Fitting a nanobody to an acidic helical surface

A surface that mixes carboxylates with leucines, isoleucines and tyrosines poses a chemical problem: a binder must cover the greasy side chains without stripping water from charges it cannot pair. The target here, an HTH iclR-type domain-containing protein from Halobacteria, offered such a site, built mostly from helices. Every structure and effect on binding below came from computation rather than experiment.

The target sequence: MTEQPTHQTAVETDHYAEEAPLTYLFGDSARVKIIGAFISERGRDISVSEVSRLAGVARSTVYNNIDTLERLDVIKHTRDIEGGHSPLYQFNDDSELGELLYRLEGVSLQKLIDEDYLG

The starting nanobody: QVQLVESGGGSVQAGGSLRLSCAASGSISYGYVVGWFRQAPGKEREGVAALFIQPGVTYYADSVKGRFTVSLDNAKNTVYLQMNSLKPEDTALYYCAAKRYAYKGVLVPEKYAYWGQGTQVTVSA

Backbone model:
């Protein structure tokens, strides 16, 4: 038995949050996709550039949404890198809104699987 | 990067049980899906089951639903495939694989970036 499709042909895709479970409930607006990116990266400090890549939206779009999500405690600013020029954020599952969004994503994913939406 | 090693394969009579293990040598805690695949002689590799590490949701091919269960031991960084009520048709080389979280292509081998070497499961009539 030989090696199957490998790392060389299956480079990790960067934009998987474009089709996050919450988009099935709320539509695929940039904000919903950005929330999906943060949920999928729960526990990691991620940059605006990384969110842009994961959500498949422009960096400027991420900036337009970050302030509101932070003020609502859905995400939190955790630290800066590169001398303060690159803020990092993390999904805030310690907040009530964060906790509920995380549970909603899980339930939504399970329902999509149960209804064979994912193939 | 992630390295995966399967173990637990063997021979068993129909109706028996086996538990496969997939030990990971890199972090698979966040943003990963772990899938189990199998390939019988002369057949295409097919998806068996998958675990979305977060939020801990499982997905099964129809042929194994109700008989196979995927679970995670986070402390050991190991995913298990519990196979109950085994049938001769389950005979195959079983692989674990991992990809970054993307809910499409859950049981599509070409979507997976990291692969183990496989462990043989043989179910005799």
């Amino acid at each position: 038995m030989t090696e199957q499709p490998t790392h060389q042909t299956a480079v990790e895709t960067d934009h998987y949050a474009e089709e996050a479970p919450l988009t099935y409930l709320f539509g695929d607006s940039a904000r919903v996709k950005i929330i999906g990116a943060f949920i999928s990266e729960r526990g990691r400090d991620i940059s605006v550039s990384e969110v842009s890549r994961l959500a498949g939206v422009a960096r400027s779009t991420v900036y337009n949404n970050i302030d509101t999500l932070e003020r609502l405690d859905v995400i939190k600013h955790t630290r800066d890198i590169e001398g303060g020029h690159s803020p990092l954020y993390q999904f805030n599952d310690d907040s009530e809104l964060g906790e509920l969004l995380y549970r909603l994503e899980g339930v939504s994913l399970q329902k999509l699987i149960d209804e064979d939406y994912l193939g | 990067q992630v390295q995966l090693v399967e173990s637990g394969g063997g021979s068993v009579q129909a109706g028996g049980s086996l538990r496969l293990s997939c030990a990971a040598s890199g972090s698979i805690s966040y943003g990963y899906v772990v899938g189990w695949f199998r390939q019988a002689p002369g057949k295409e590799r097919e998806g068996v089951a998958a675990l979305f590490i977060q939020p801990g949701v499982t997905y099964y091919a129809d042929s194994v639903k109700g008989r196979f269960t995927v679970s995670l031991d986070n402390a050991k960084n190991t995913v298990y495939l519990q196979m109950n009520s085994l049938k001769p048709e389950d005979t195959a080389l079983y692989y674990c694989a991992a990809k970054r979280y993307a809910y499409k292509g859950v049981l599509v081998p070409e979507k997976y970036a990291y692969w183990g070497q496989g462990t043989q499961v043989t179910v005799s009539a």

Residues are numbered sequentially along each chain, not by an antibody scheme. Each variant was made from, and compared with, the best design so far.

The first variant combined Tyr103 to Ala, Glu110 to Val and Tyr114 to Ile, all in CDR3. Tyr103 had hydrogen-bonded to the backbone of target Glu19 and lain against Ala20, Tyr24 and Leu118. Tyr114 had touched target Glu12, while Glu110 had no steady partner. The variant was a poorer predicted binder and could not be placed reliably. Lost aromatic surface may have been the cost.

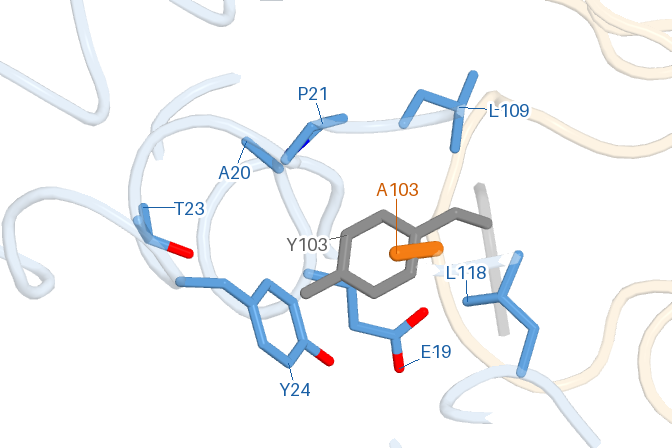
Tyr103 to Ala near target Glu19, Tyr24 and Leu118, with the old side chain gray, the new one orange and target residues blue. The close-ups each come from a single predicted structure, whose polar contacts are dashed; only those that persist from model to model count as bonds in the text.

Next came Tyr32 to Phe in CDR1, with Tyr101 to Arg and Tyr103 to Phe. Tyr32 had no regular contact, and Tyr101 had touched target Tyr16 and Ser40 and hydrogen-bonded to Glu105. Predicted affinity was essentially unchanged, and the starting design was retained. In a shifted pose, Arg101 formed a salt bridge with target Glu105, while Phe103 met Tyr24 and Leu112 and bonded to Glu19 through its own backbone. These contacts may simply have replaced the old ones.

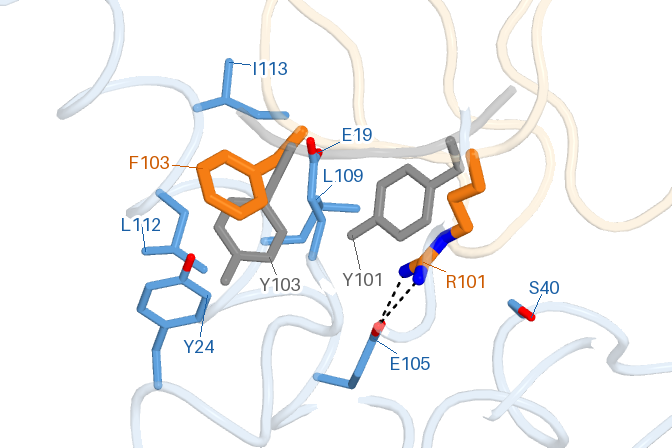
Tyr103 to Phe and Tyr101 to Arg, with target Glu19, Tyr24, Glu105 and Leu112.

Gly31 to Lys, Phe52 to Gly and Arg100 to Phe reached across all three binding loops. Gly31 had shared a backbone hydrogen bond with target Ser40, Phe52 had covered Leu109 and Ile113, and Arg100 had paired with Glu41. Together they were expected to reduce affinity. No dependable pose emerged, and the loss of either a hydrophobic contact or a charge pair could have contributed.

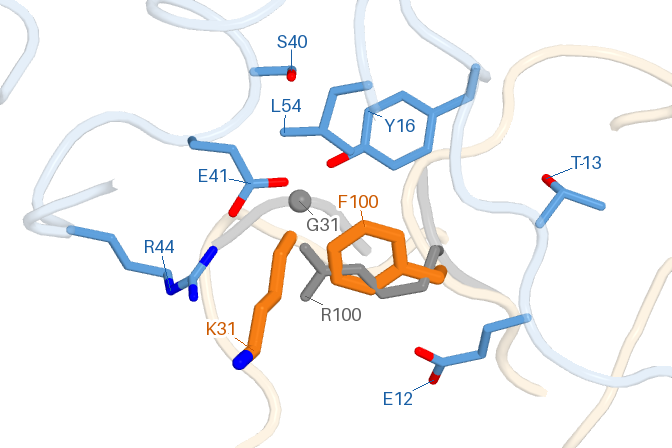
Arg100 to Phe and Gly31 to Lys, laid onto the earlier pose near target Glu12, Ser40 and Glu41.

Another variant joined Phe52 to Leu, Tyr103 to Arg and Tyr114 to Trp, changing the residues that met target Ile113, Tyr24 and Glu12, respectively. It was a much poorer predicted binder, with an uncertain pose. Arginine might seem suited to an acidic target, but position 103 had largely nonpolar neighbours.

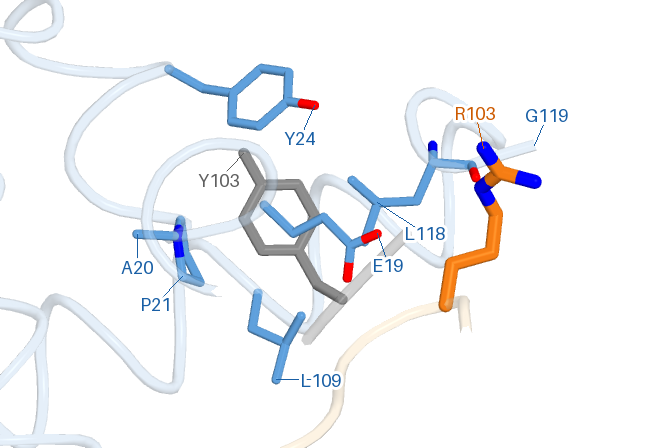
Tyr103 to Arg beside target Glu19, Tyr24 and Leu118.

Phe52 to Ala then changed only the CDR2 ring resting on target Leu109 and Ile113. This was expected to reduce affinity sharply. The model gave no trustworthy placement, but a methyl group probably could not cover those side chains as a ring had.

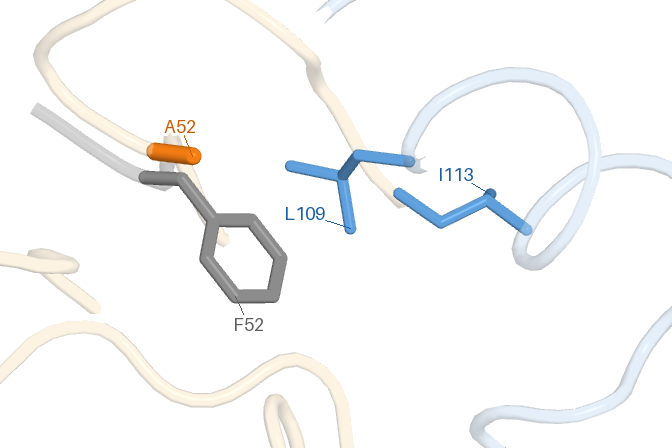
Phe52 to Ala opposite target Leu109 and Ile113.

Arg100 to Tyr, Tyr103 to Ala and Tyr112 to Arg altered the partners of target Glu41 and Tyr24, plus a residue without steady contact. A far poorer predicted binder resulted. Its pose was unresolved, though giving up both a salt bridge and a large side chain was a plausible cause.

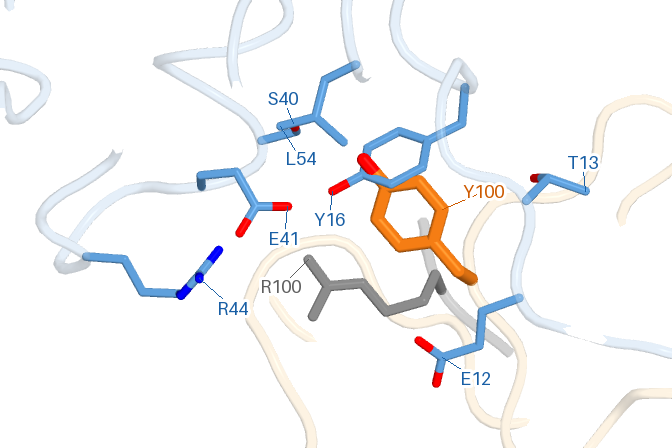
Arg100 to Tyr, laid onto the earlier pose near target Glu12 and Glu41.

Tyr103 to Glu, on its own, replaced the ring beside target Glu19 and Tyr24 with a carboxylate. The expected reduction in affinity was large. Without a reliable structure the reason remained an inference: a negative charge would suit neither the nonpolar neighbours nor Glu19.

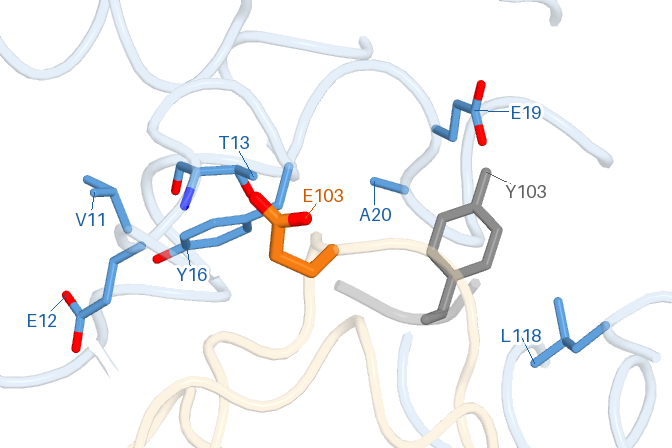
Tyr103 to Glu, laid onto the earlier pose near target Tyr16, Glu19 and Leu118.

In CDR1, Tyr30 to Asp changed a residue lying along the target loop of Arg42, Gly43 and Arg44. It gave a poorer predicted binder, again without a settled pose. Despite the nearby arginines, aspartate may have been disfavored by target Glu41 and the generally acidic surface.

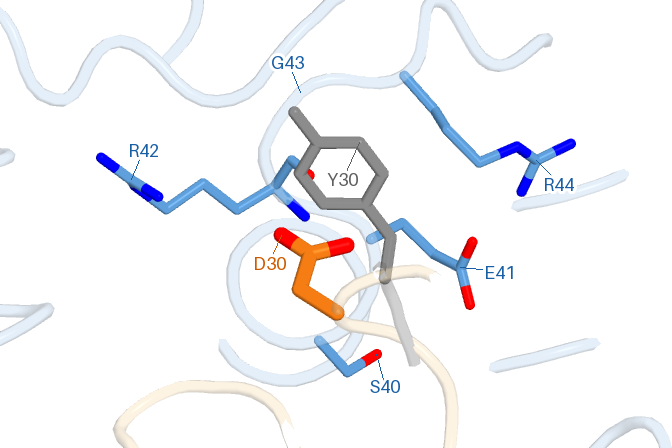
Tyr30 to Asp, laid onto the earlier pose beside target Glu41, Arg42 and Arg44.

Pro55 to Gly and Tyr59 to Pro accompanied Tyr103 to Ser. Pro55 had sat against target Tyr102, Gly106 and Leu109, and Tyr59 against Ile113. The combination was expected to reduce affinity and had no clear binding geometry. Moving a proline may have disturbed CDR2, and all three side chains shrank.

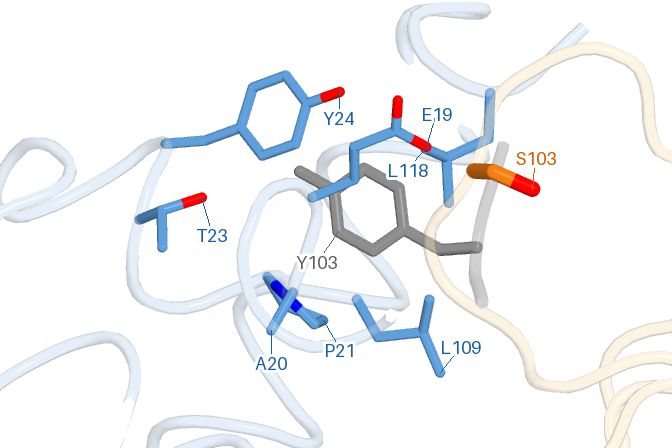
Tyr103 to Ser near target Glu19, Tyr24 and Leu118.

Ala102 to Ser added a hydroxyl to a CDR3 residue that had only grazed target Tyr16. This mutation was expected to enhance affinity, and the variant became the best design so far. Ser102 hydrogen-bonded to target Glu19, probably benefiting from being a small donor beside a carboxylate. The pose also shifted, letting binder Gln54 bond to target Tyr102 and binder Tyr101 reach Pro21.

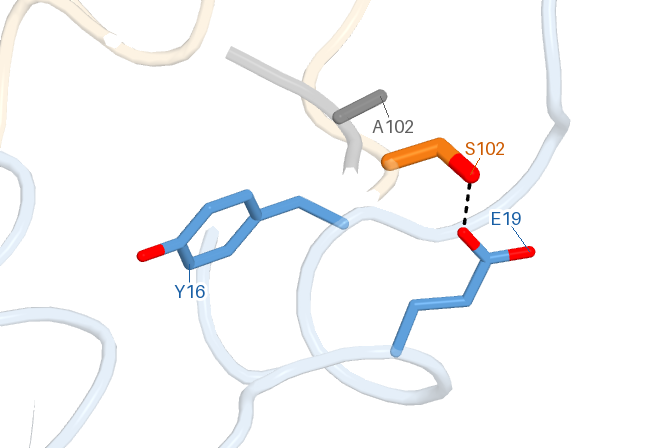
Ala102 to Ser with target Tyr16 and Glu19.

On that background came Tyr32 to Ile, Tyr103 to Gly and Tyr114 to Phe. Tyr32 and Tyr114 now hydrogen-bonded to target Glu12, while Tyr103 bonded to Tyr24 and touched Leu112, Ile113 and Asp116. This was a much poorer predicted binder that could not be positioned with confidence. It had likely given up too much polar and nonpolar contact at once.

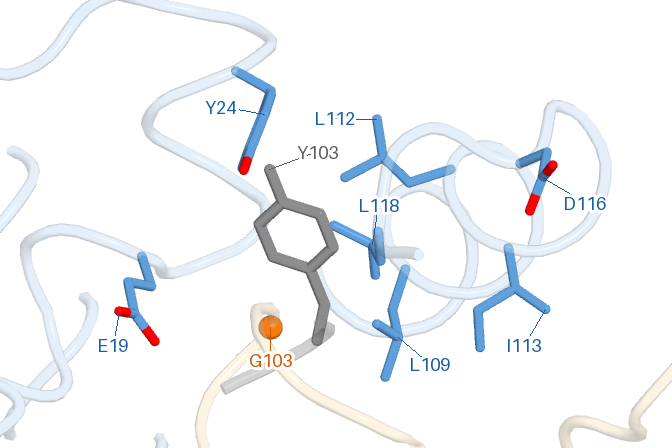
Tyr103 to Gly among target Tyr24, Leu112, Ile113 and Asp116.

Tyr114 to Phe, taken alone, removed the hydroxyl bonded to target Glu12. It was expected to reduce affinity. Phe114 had no steady partner, and as the pose moved, binder Tyr30 left target Arg44 and binder Tyr103 lost its bond to Tyr24. The hydroxyl may have helped hold that orientation.

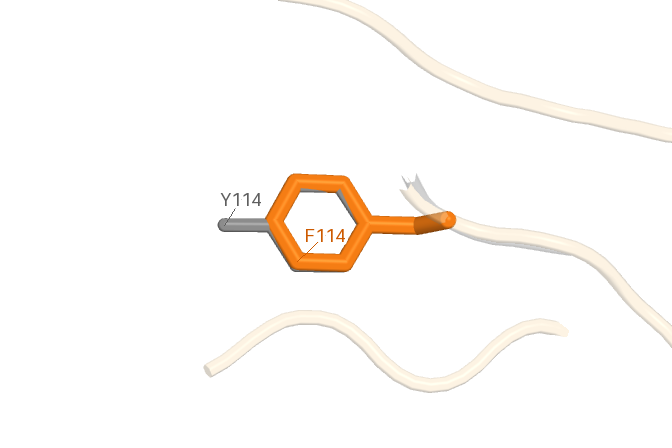
Tyr114 to Phe, with the old binder laid onto the new pose and no target residue close enough to draw.

Tyr103 to Ile exchanged the ring bonded to target Tyr24 for a branched hydrocarbon. The outcome was a poorer predicted binder. Ile103 touched target Glu19, Tyr24, Leu109 and Leu118, but the pose shifted and binder Tyr101 lost Pro21 and Leu109. In this background, the missing hydrogen bond and the rearrangement may have outweighed the new packing.

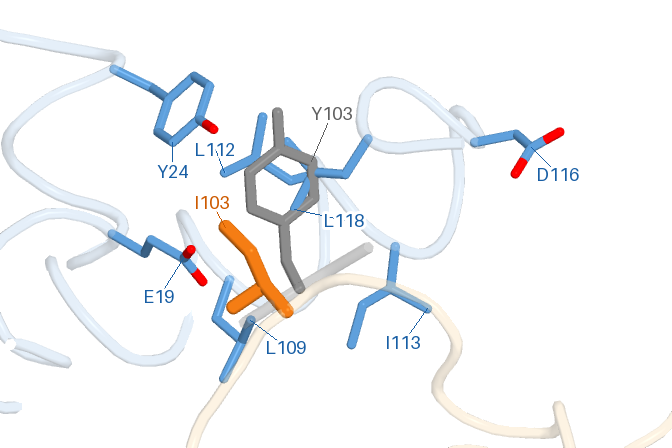
Tyr103 to Ile with target Tyr24, Leu109, Leu112 and Leu118.

Val57 to Tyr, Tyr103 to Phe and Ala113 to Asp followed. Val57 had contacted target Gly106 and Leu109, and Ala113 had brushed Ala10. The set was expected to reduce affinity. Tyr57 hydrogen-bonded to target Glu105 and the Tyr102 backbone, but binder Gln54 lost its hold on Ser40 and Tyr102 in the altered pose. Phe103 still met target Tyr24 and Leu112, without a hydrogen bond, and Asp113 found no partner. The losses apparently exceeded the gains.

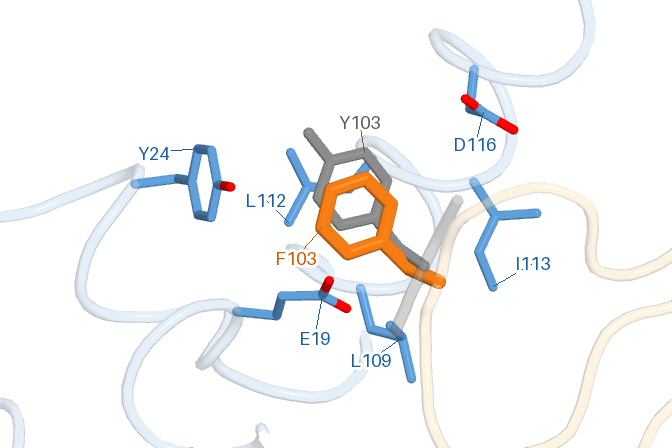
Tyr103 to Phe near target Tyr24, Leu112 and Ile113.

Another combination was Gly31 to Arg, Phe52 to Tyr and Ala113 to Val. Gly31 by then only skimmed target Ser40 and Glu41, while Phe52 still covered Leu109 and Ile113. This better predicted binder became the best design so far. Arg31 formed a salt bridge with target Asp14 and lay against Tyr16 and Leu54, though uncomfortably near Arg53. Tyr52 preserved the ring's contacts, Val113 made no steady ones, and binder Tyr103 lost its bond to Tyr24 as the pose moved. Arg31 was a plausible contributor, but was never tested alone.

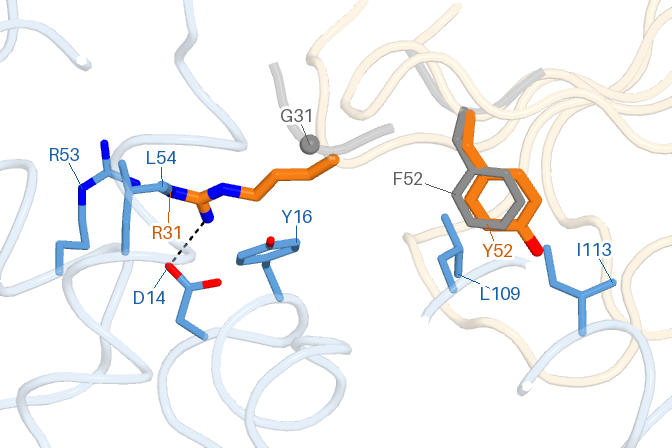
Gly31 to Arg and Phe52 to Tyr, with target Asp14, Tyr16, Arg53, Leu109 and Ile113.

To that design were added Ser29 to His, Tyr30 to Gly and Tyr103 to Ile. Ser29 had lacked a partner, Tyr30 had touched target Ser40, Glu41 and Arg44, and Tyr103 had contacted Tyr24, Leu112, Ile113 and Asp116. These mutations were expected to enhance affinity and were kept. His29 and Gly30 made only glancing contact, while Ile103 met target Tyr24, Leu112 and Ile113. Binder Arg100 paired with target Asp14, Tyr101 bonded to the Glu19 backbone, and Arg31 escaped Arg53, although binder Gly105 and Val106 lost contacts. Isoleucine may have been tolerated now because the tyrosine's hydrogen bond was already gone, but no single mutation could be credited.

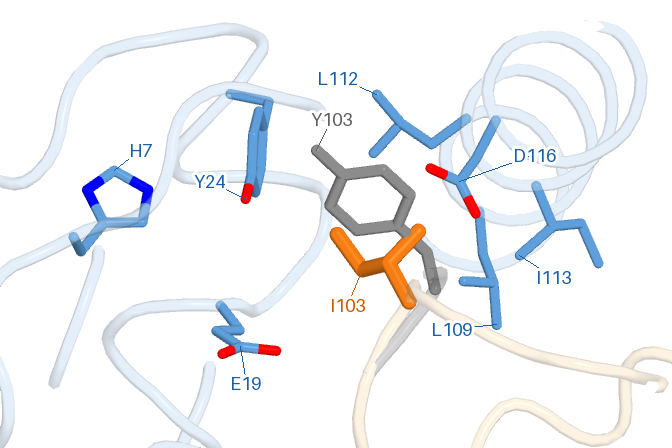
Tyr103 to Ile among target Tyr24, Leu112 and Ile113.

That variant was the best overall, a far better predicted binder than the start, with a confidently modelled interface. It carried His29, Gly30, Arg31, Tyr52, Ser102, Ile103 and Val113.

Its sequence: QVQLVESGGGSVQAGGSLRLSCAASGSIHGRYVVGWFRQAPGKEREGVAALYIQPGVTYYADSVKGRFTVSLDNAKNTVYLQMNSLKPEDTALYYCAAKRYSIKGVLVPEKYVYWGQGTQVTVSA

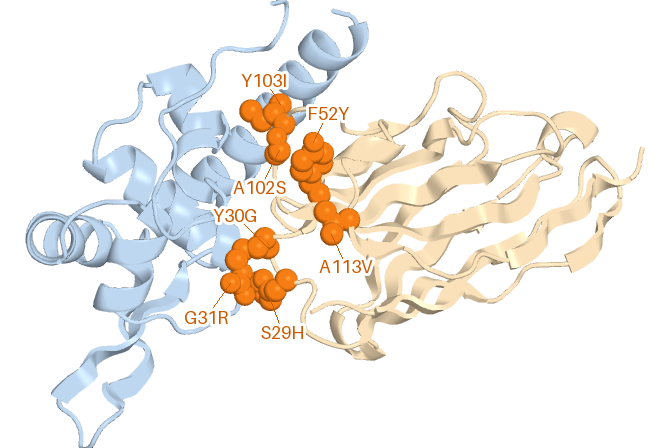
The final complex, with the target pale blue, the binder pale orange and side chains that differ from the start as orange spheres.

For this target, the predictions favored an aromatic ring at binder position 52 over target Leu109 and Ile113, with Pro55, Val57 and Tyr59 along the same helix and Gln54 bonded to target Tyr102. Position 103 needed a sizeable hydrophobic side chain against target Tyr24, with tyrosine or isoleucine preferred according to context. The acidic edge suited positive charges and hydrogen-bond donors: binder Arg100 at target Asp14, and Tyr101 and Ser102 at Glu19, with Arg31 resting on Tyr16. The predictions argued against shrinking position 52, making 103 tiny or charged, placing aspartate at 30, or removing the hydroxyl of Tyr114.